Review of a minibinder design against an AraC/XylS-type helix-turn-helix protein

The target is an HTH araC/xylS-type domain-containing protein from Hyphomicrobiales.

Target sequence, possibly a single domain of the protein: MIELCESLMADLELSAGTAGKVREILLLNLMRPTSFDVVASRLHMTIRTLRRKLDQENTSFRKLGDELKMQVAIKYLRDTELPMDDIAHSLGFSEAAILRRALKRWTNTGPREFRGGRHSVRN

Starting sequence of the 71-residue minibinder: MRERFERVERRIARELRREFERRDPGDPRLRRRLEAGLHLLKVAGEEFLAAGRLEAAREFAREDLRFFRAQ

All structures here are computer models, and the effects on binding are predicted from them rather than measured.

The first mutant carries Gln71Glu at the binder's C-terminus, and its predicted binding is much weaker than that of the starting design. Gln71 forms a hydrogen bond with target His89. Glutamate has nearly the same shape, but it adds a negative charge and cannot donate a hydrogen bond, and either difference could be responsible. The starting design remains the parent sequence, the best so far and the basis for the next mutant.

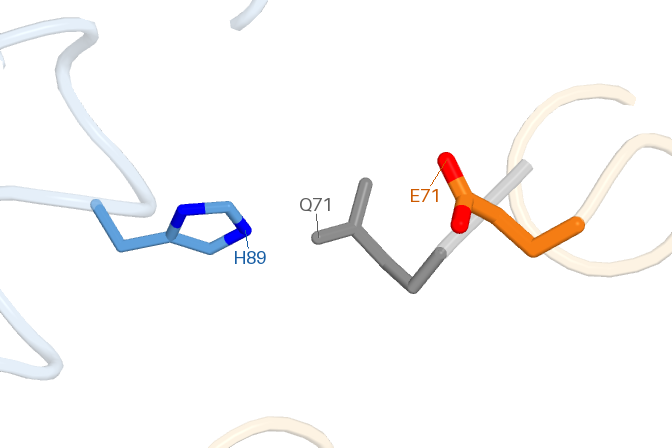
Gln71Glu beside target His89, with the old side chain in gray, the new one in orange and the target in blue. The close-ups each come from a single predicted structure, whose polar contacts are dashed; the text goes by what most predictions agree on, which may be fewer bonds.

Val43Glu, in the binder's second helix, makes predicted binding much weaker. Val43 rests against target Lys75, so a salt bridge might seem within reach, yet the mutant has no reliably modelled position on the target. The valine probably uses the hydrocarbon stem of the lysine, a surface poorly suited to a carboxylate.

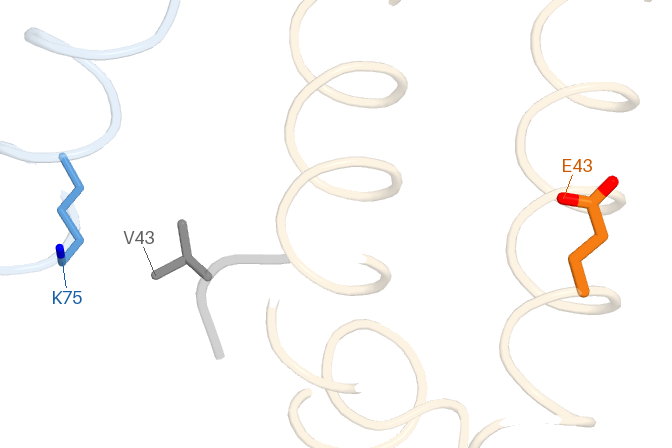
Val43Glu shown with target Lys75.

With Glu59Asp in the third helix, predicted binding is weaker. Glu59 lies against target Leu28, whereas the aspartate hardly reaches it. The charge is unchanged, which suggests that the extra methylene of glutamate supplies a useful nonpolar contact. The parent sequence keeps Glu59.

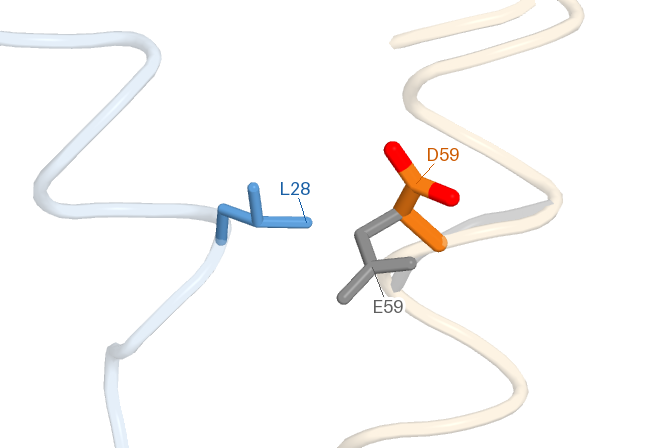
Glu59Asp next to target Leu28.

The next mutant combines Leu40Ile and Phe48Ile in the second helix with Glu55Leu in the third, and predicted binding is far weaker. In the parent sequence, Leu40 meets target Leu30, Met31 and Tyr76, Phe48 covers target Leu27 and Leu28, and Glu55 has no consistent partner. Isoleucine is still hydrophobic, but it branches closer to the backbone than leucine and is smaller than phenylalanine. A poorer fit is plausible, although the three effects cannot be separated.

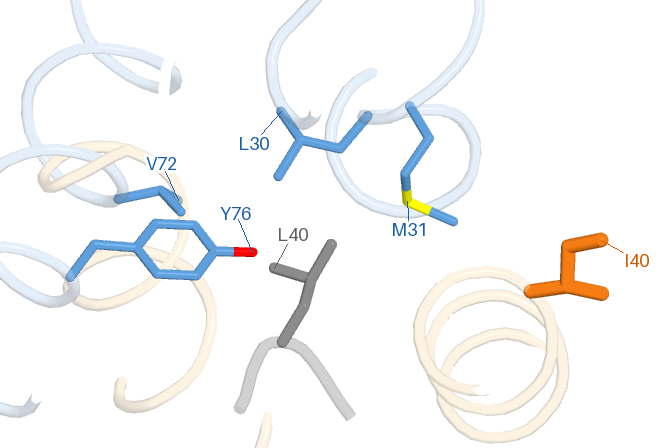
Leu40Ile among target Leu30, Met31, Val72 and Tyr76.

Arg33Glu reverses a charge in the second helix and gives much weaker predicted binding. Arg33 lies against target His89, with target Asp86 nearby. The shorter, acidic side chain may both give up the histidine contact and repel the aspartate, but the mutant's placement is too uncertain to confirm this.

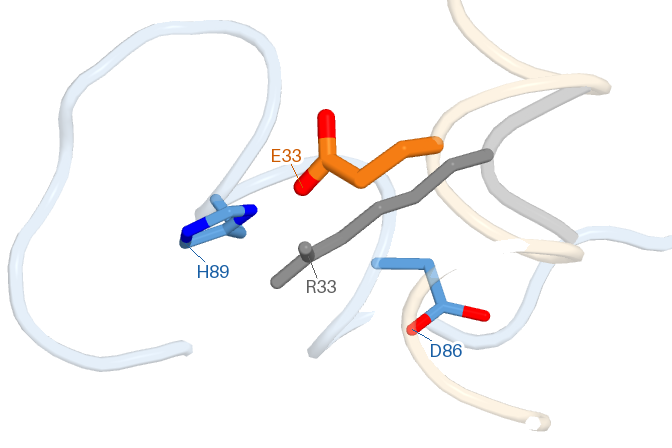
Arg33Glu with target Asp86 and His89.

For Glu63Leu, in the third helix, predicted binding is much weaker. Binder Glu63 forms a salt bridge with Arg32 in a target loop. Leucine cannot replace that pairing, so the result suggests that this spot needs a complementary charge, even though hydrophobic target residues lie close by.

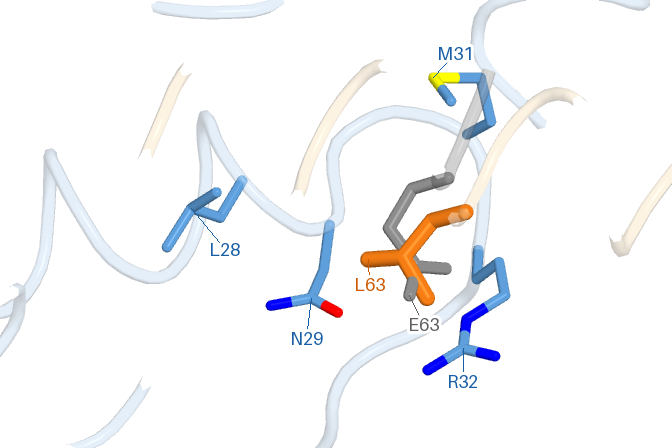
Glu63Leu near target Leu28, Asn29, Met31 and Arg32.

One position along, Asp64Leu leaves predicted binding essentially unchanged. Asp64 only grazes target Met31, while the leucine settles against it. An added hydrophobic contact thus brings no clear benefit, for reasons the contacts do not reveal, and the mutation is not carried forward.

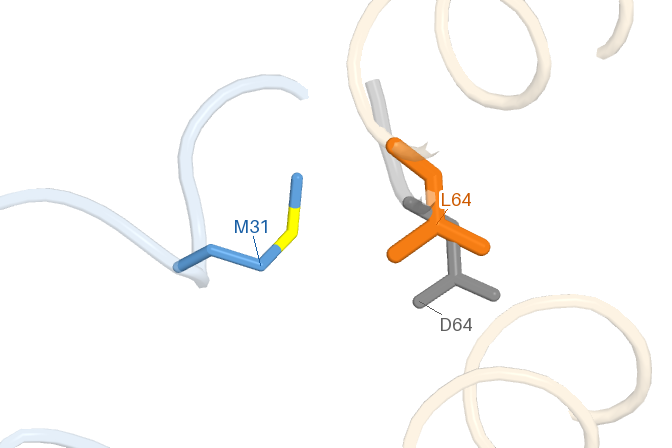
Asp64Leu alongside target Met31.

Arg53Gly in a binder loop, together with Glu55Arg and Phe67Arg in the third helix, makes predicted binding far weaker. Of the original residues, only Phe67 has a consistent contact, with target Met31. Placing a charge against that methionine is a likely cost. Glycine may also loosen the loop, however, and the charge reversal at position 55 could contribute.

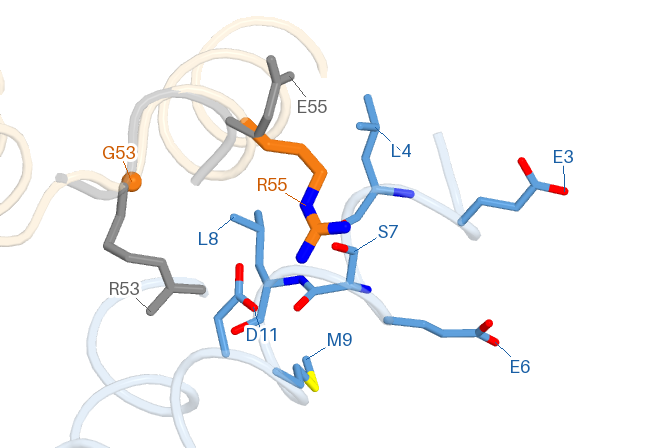
Arg53Gly and Glu55Arg with target residues including Glu3, Glu6, Ser7 and Asp11.

A mutant with Arg32Tyr, Glu35Val and Phe48Arg, all in the second helix, shows much weaker predicted binding. Binder Arg32 runs along target Leu82 and Pro83 and forms a salt bridge with target Asp86, while binder Glu35 touches the same leucine. Tyrosine cannot keep the salt bridge, and arginine at position 48 would bring a charge to target Leu27 and Leu28. Both are plausible costs, but neither is isolated here.

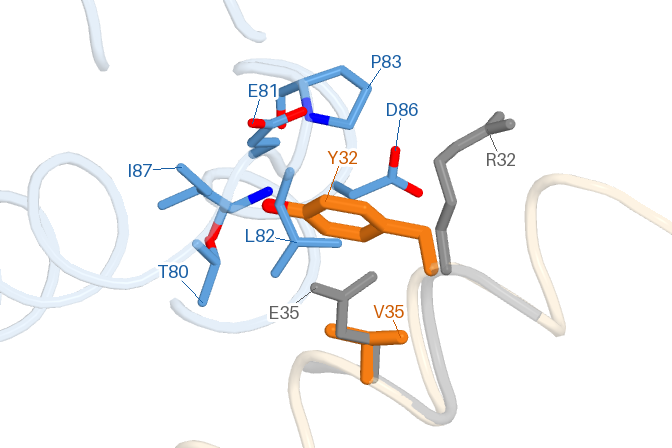
Arg32Tyr and Glu35Val by target Thr80, Glu81, Leu82, Pro83, Asp86 and Ile87.

When the loop mutation Arg53Tyr joins Glu59Asp and Glu63Val, predicted binding is far weaker. Glu59Asp is already unfavorable alone, and valine at position 63, like leucine, cannot pair with target Arg32. Those two could account for the result, so little can be concluded about binder Arg53, which has no persistent contact at this stage. The parent sequence is still the starting design.

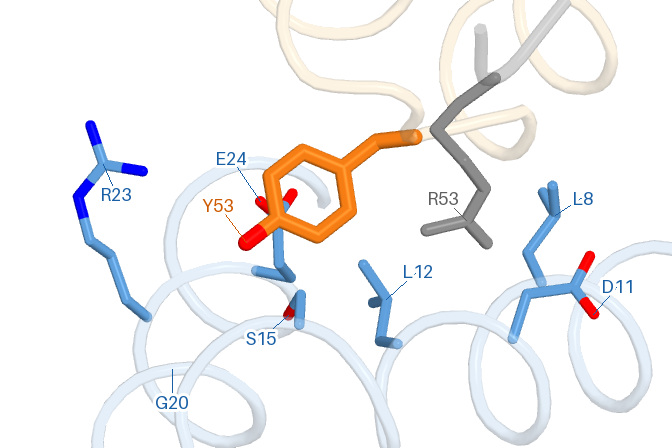
Arg53Tyr with target residues including Asp11, Leu12, Arg23 and Glu24.

Asp27Ser, in the loop before the second helix, makes predicted binding stronger. Neither residue has a lasting contact with the target, and the differences appear elsewhere. Binder Phe60 gains target Leu27 and binder Phe68 gains target Ser90, while binder Ala36 loses its packing against target Tyr76 but keeps its backbone hydrogen bond. The loop may be adjusting how the helices sit. This mutant becomes the parent sequence.

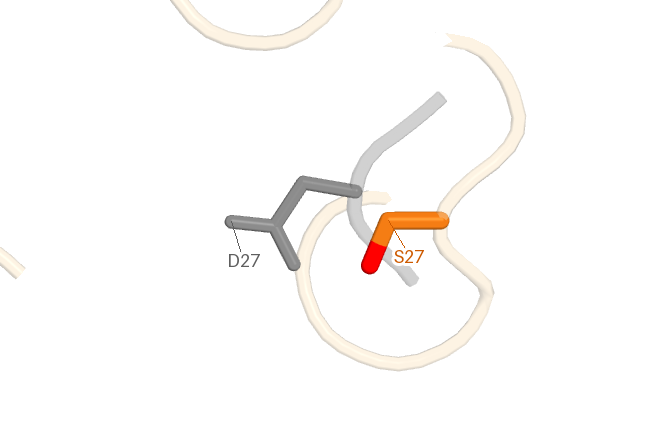
Asp27Ser on the binder, with no target residue close enough to draw.

Glu35Tyr, His39Asp and Ala51Asn, all in the second helix, together give much weaker predicted binding than the new parent sequence. His39 forms a hydrogen bond to the backbone of target Lys75 and sits against target Tyr76, Asp79 and Thr80. Aspartate would remove the ring and put a negative charge beside that acidic target residue. This is a reasonable suspect, though the bulkier Tyr35 near target Leu82 may matter too, as may the loss of helix-favoring Ala51, which has no regular target contact.

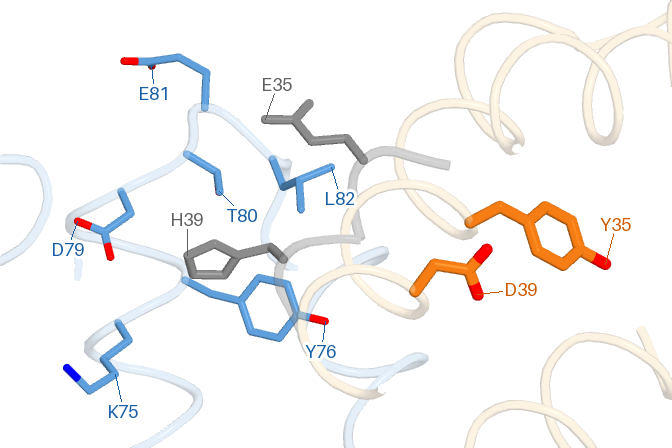
His39Asp and Glu35Tyr with target Lys75, Tyr76, Asp79, Thr80, Glu81 and Leu82.

The combination of Val43Trp, Phe48His and Phe68Asn leaves predicted binding far weaker. In the parent sequence, Val43 touches target Val72 and Lys75, Phe48 touches target Glu24, Leu27 and Leu28, and Phe68 touches target Ser90. Tryptophan may be too large for the valine's place, while the other two mutations trade hydrophobic rings for more polar groups. Their individual shares are unknown.

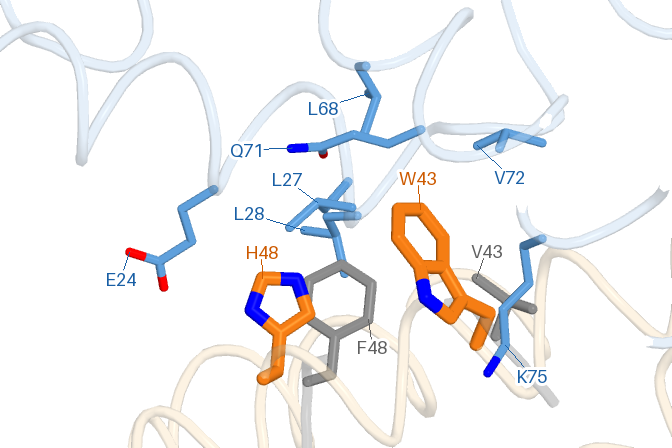
Val43Trp and Phe48His amid target residues including Glu24, Leu27, Leu28, Val72 and Lys75.

Binder Arg32Lys keeps the positive charge, and predicted binding is much weaker. Charge alone therefore seems insufficient beside target Leu82, Pro83 and Asp86. Arginine reaches farther and ends in a flat group that can share several hydrogen bonds with a carboxylate, which may let it hold the salt bridge and the nonpolar contacts at once.

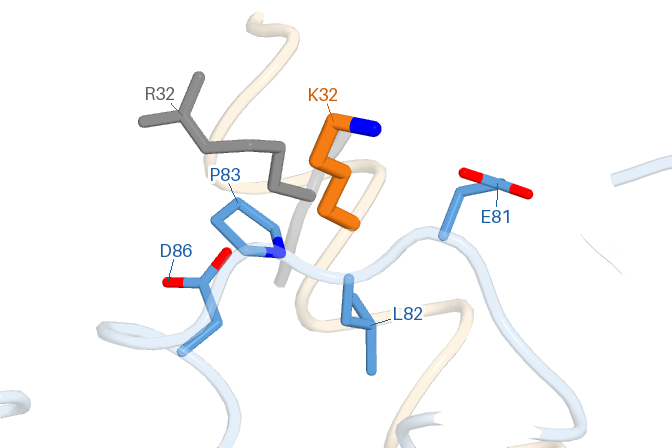
Binder Arg32Lys beside target Glu81, Leu82, Pro83 and Asp86.

With Phe60Asn in the third helix, predicted binding is much weaker. Phe60 spans target Leu27, Leu28 and Met31, a wholly nonpolar group of side chains. The mutant yields no dependable bound structure, but a small polar amide would be expected to cover this patch poorly.

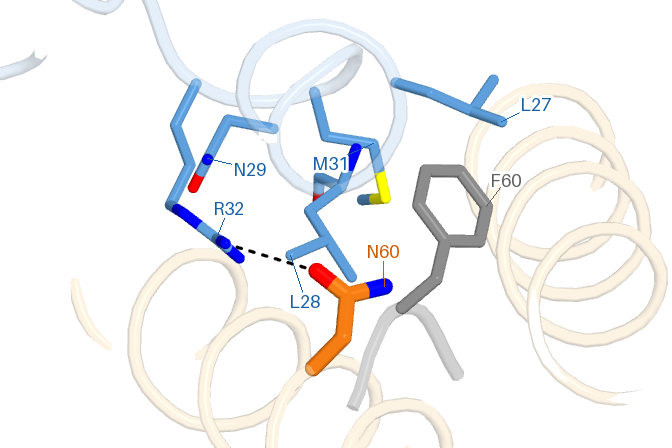
Phe60Asn with target Leu27, Leu28, Asn29, Met31 and Arg32.

Ala36Val, in the second helix, results in far weaker predicted binding. The backbone of Ala36 forms a hydrogen bond with target Tyr76, so the helix approaches the target closely here. The two extra methyl groups of valine probably obstruct that approach, and its lower preference for helices could add to the cost. The parent sequence still carries only Asp27Ser.

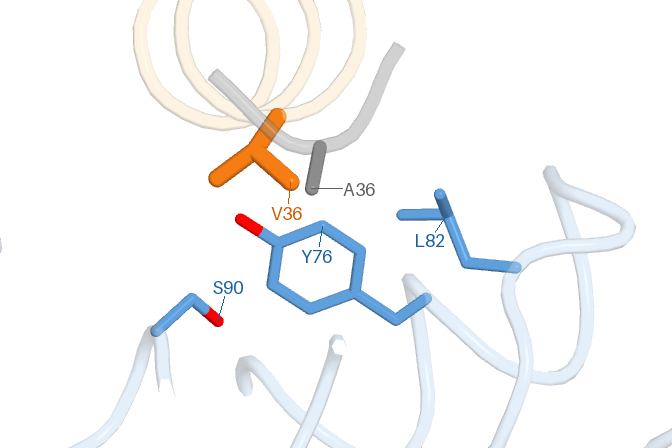
Ala36Val among target Tyr76, Leu82 and Ser90.

Arg4Glu, His39Phe and Asp64Asn place one mutation in each helix, and predicted binding is stronger. Phe39 gives up the histidine's hydrogen bond to the target backbone but lies against target Lys75 as well as Tyr76, Asp79 and Thr80, suggesting that a ring matters more here than that bond. Position 4 has no stable target contact before or after, and Asn64 only brushes target Met31, as the aspartate does. Elsewhere, binder Val43 loses target Val72, and binder Arg66 is no longer close to target Arg32, which may relieve repulsion. No single mutation can be credited, and all three enter the parent sequence.

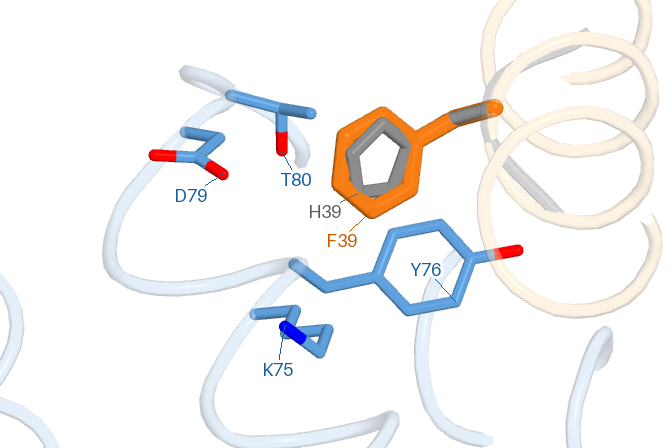
His39Phe with target Lys75, Tyr76, Asp79 and Thr80.

Gly37Ser, in the second helix, gives stronger predicted binding and is kept. Neither residue consistently touches the target, and the contact between binder Phe68 and target Ser90 disappears, so the contacts do not explain the gain. One possibility is that replacing a flexible glycine steadies the helix that carries much of the interface.

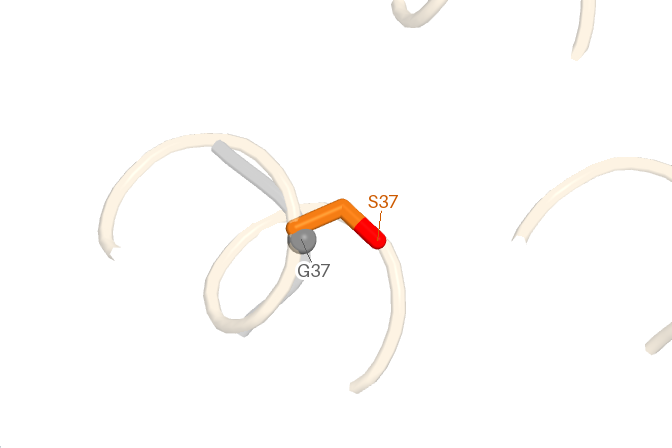
Gly37Ser on the binder, with no target residue near enough to be shown.

The best design overall carries Arg4Glu, Asp27Ser, Gly37Ser, His39Phe and Asp64Asn. Its predicted binding is much stronger than that of the starting design, and its interface is modelled with confidence.

Final sequence: MREEFERVERRIARELRREFERRDPGSPRLRRRLEASLFLLKVAGEEFLAAGRLEAAREFARENLRFFRAQ

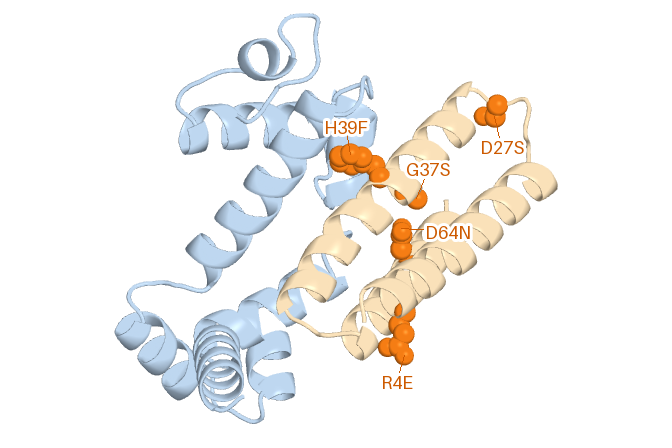
The whole final complex, with the target in pale blue, the binder in pale orange and the side chains that differ from the start as orange spheres.

Against this target, the predictions favor a binder whose second and third helices present a closely fitted hydrophobic surface. Leucine at binder position 40 and phenylalanines at 48, 60 and 67 cover the patch formed by target Leu27, Leu28, Leu30 and Met31, and glutamate at 59 reaches it better than aspartate. Of those four hydrophobic residues, only Phe60 is tested alone. Around target Lys75 and Tyr76, the favored arrangement is a small alanine at binder position 36, an aromatic ring at 39 and a compact nonpolar side chain at 43.

Around that surface, the predictions favor specific polar partners: binder Arg32 for target Asp86, binder Arg33 for target Asp86 and His89, binder Glu63 for target Arg32, and binder Gln71 for target His89. The final model also has salt bridges from binder Glu47 to target Arg23 and from binder Arg53 to target Glu24, though no mutant isolates their value. Serines at binder positions 27 and 37 improve predicted binding without steady contact, so positions outside the interface deserve attention. The mutations to avoid are those that put an acid at 33, 43 or 71, remove the acid at 63, enlarge position 36 or make the hydrophobic surface polar. Even conservative exchanges, such as lysine for arginine at 32, can carry a large predicted cost.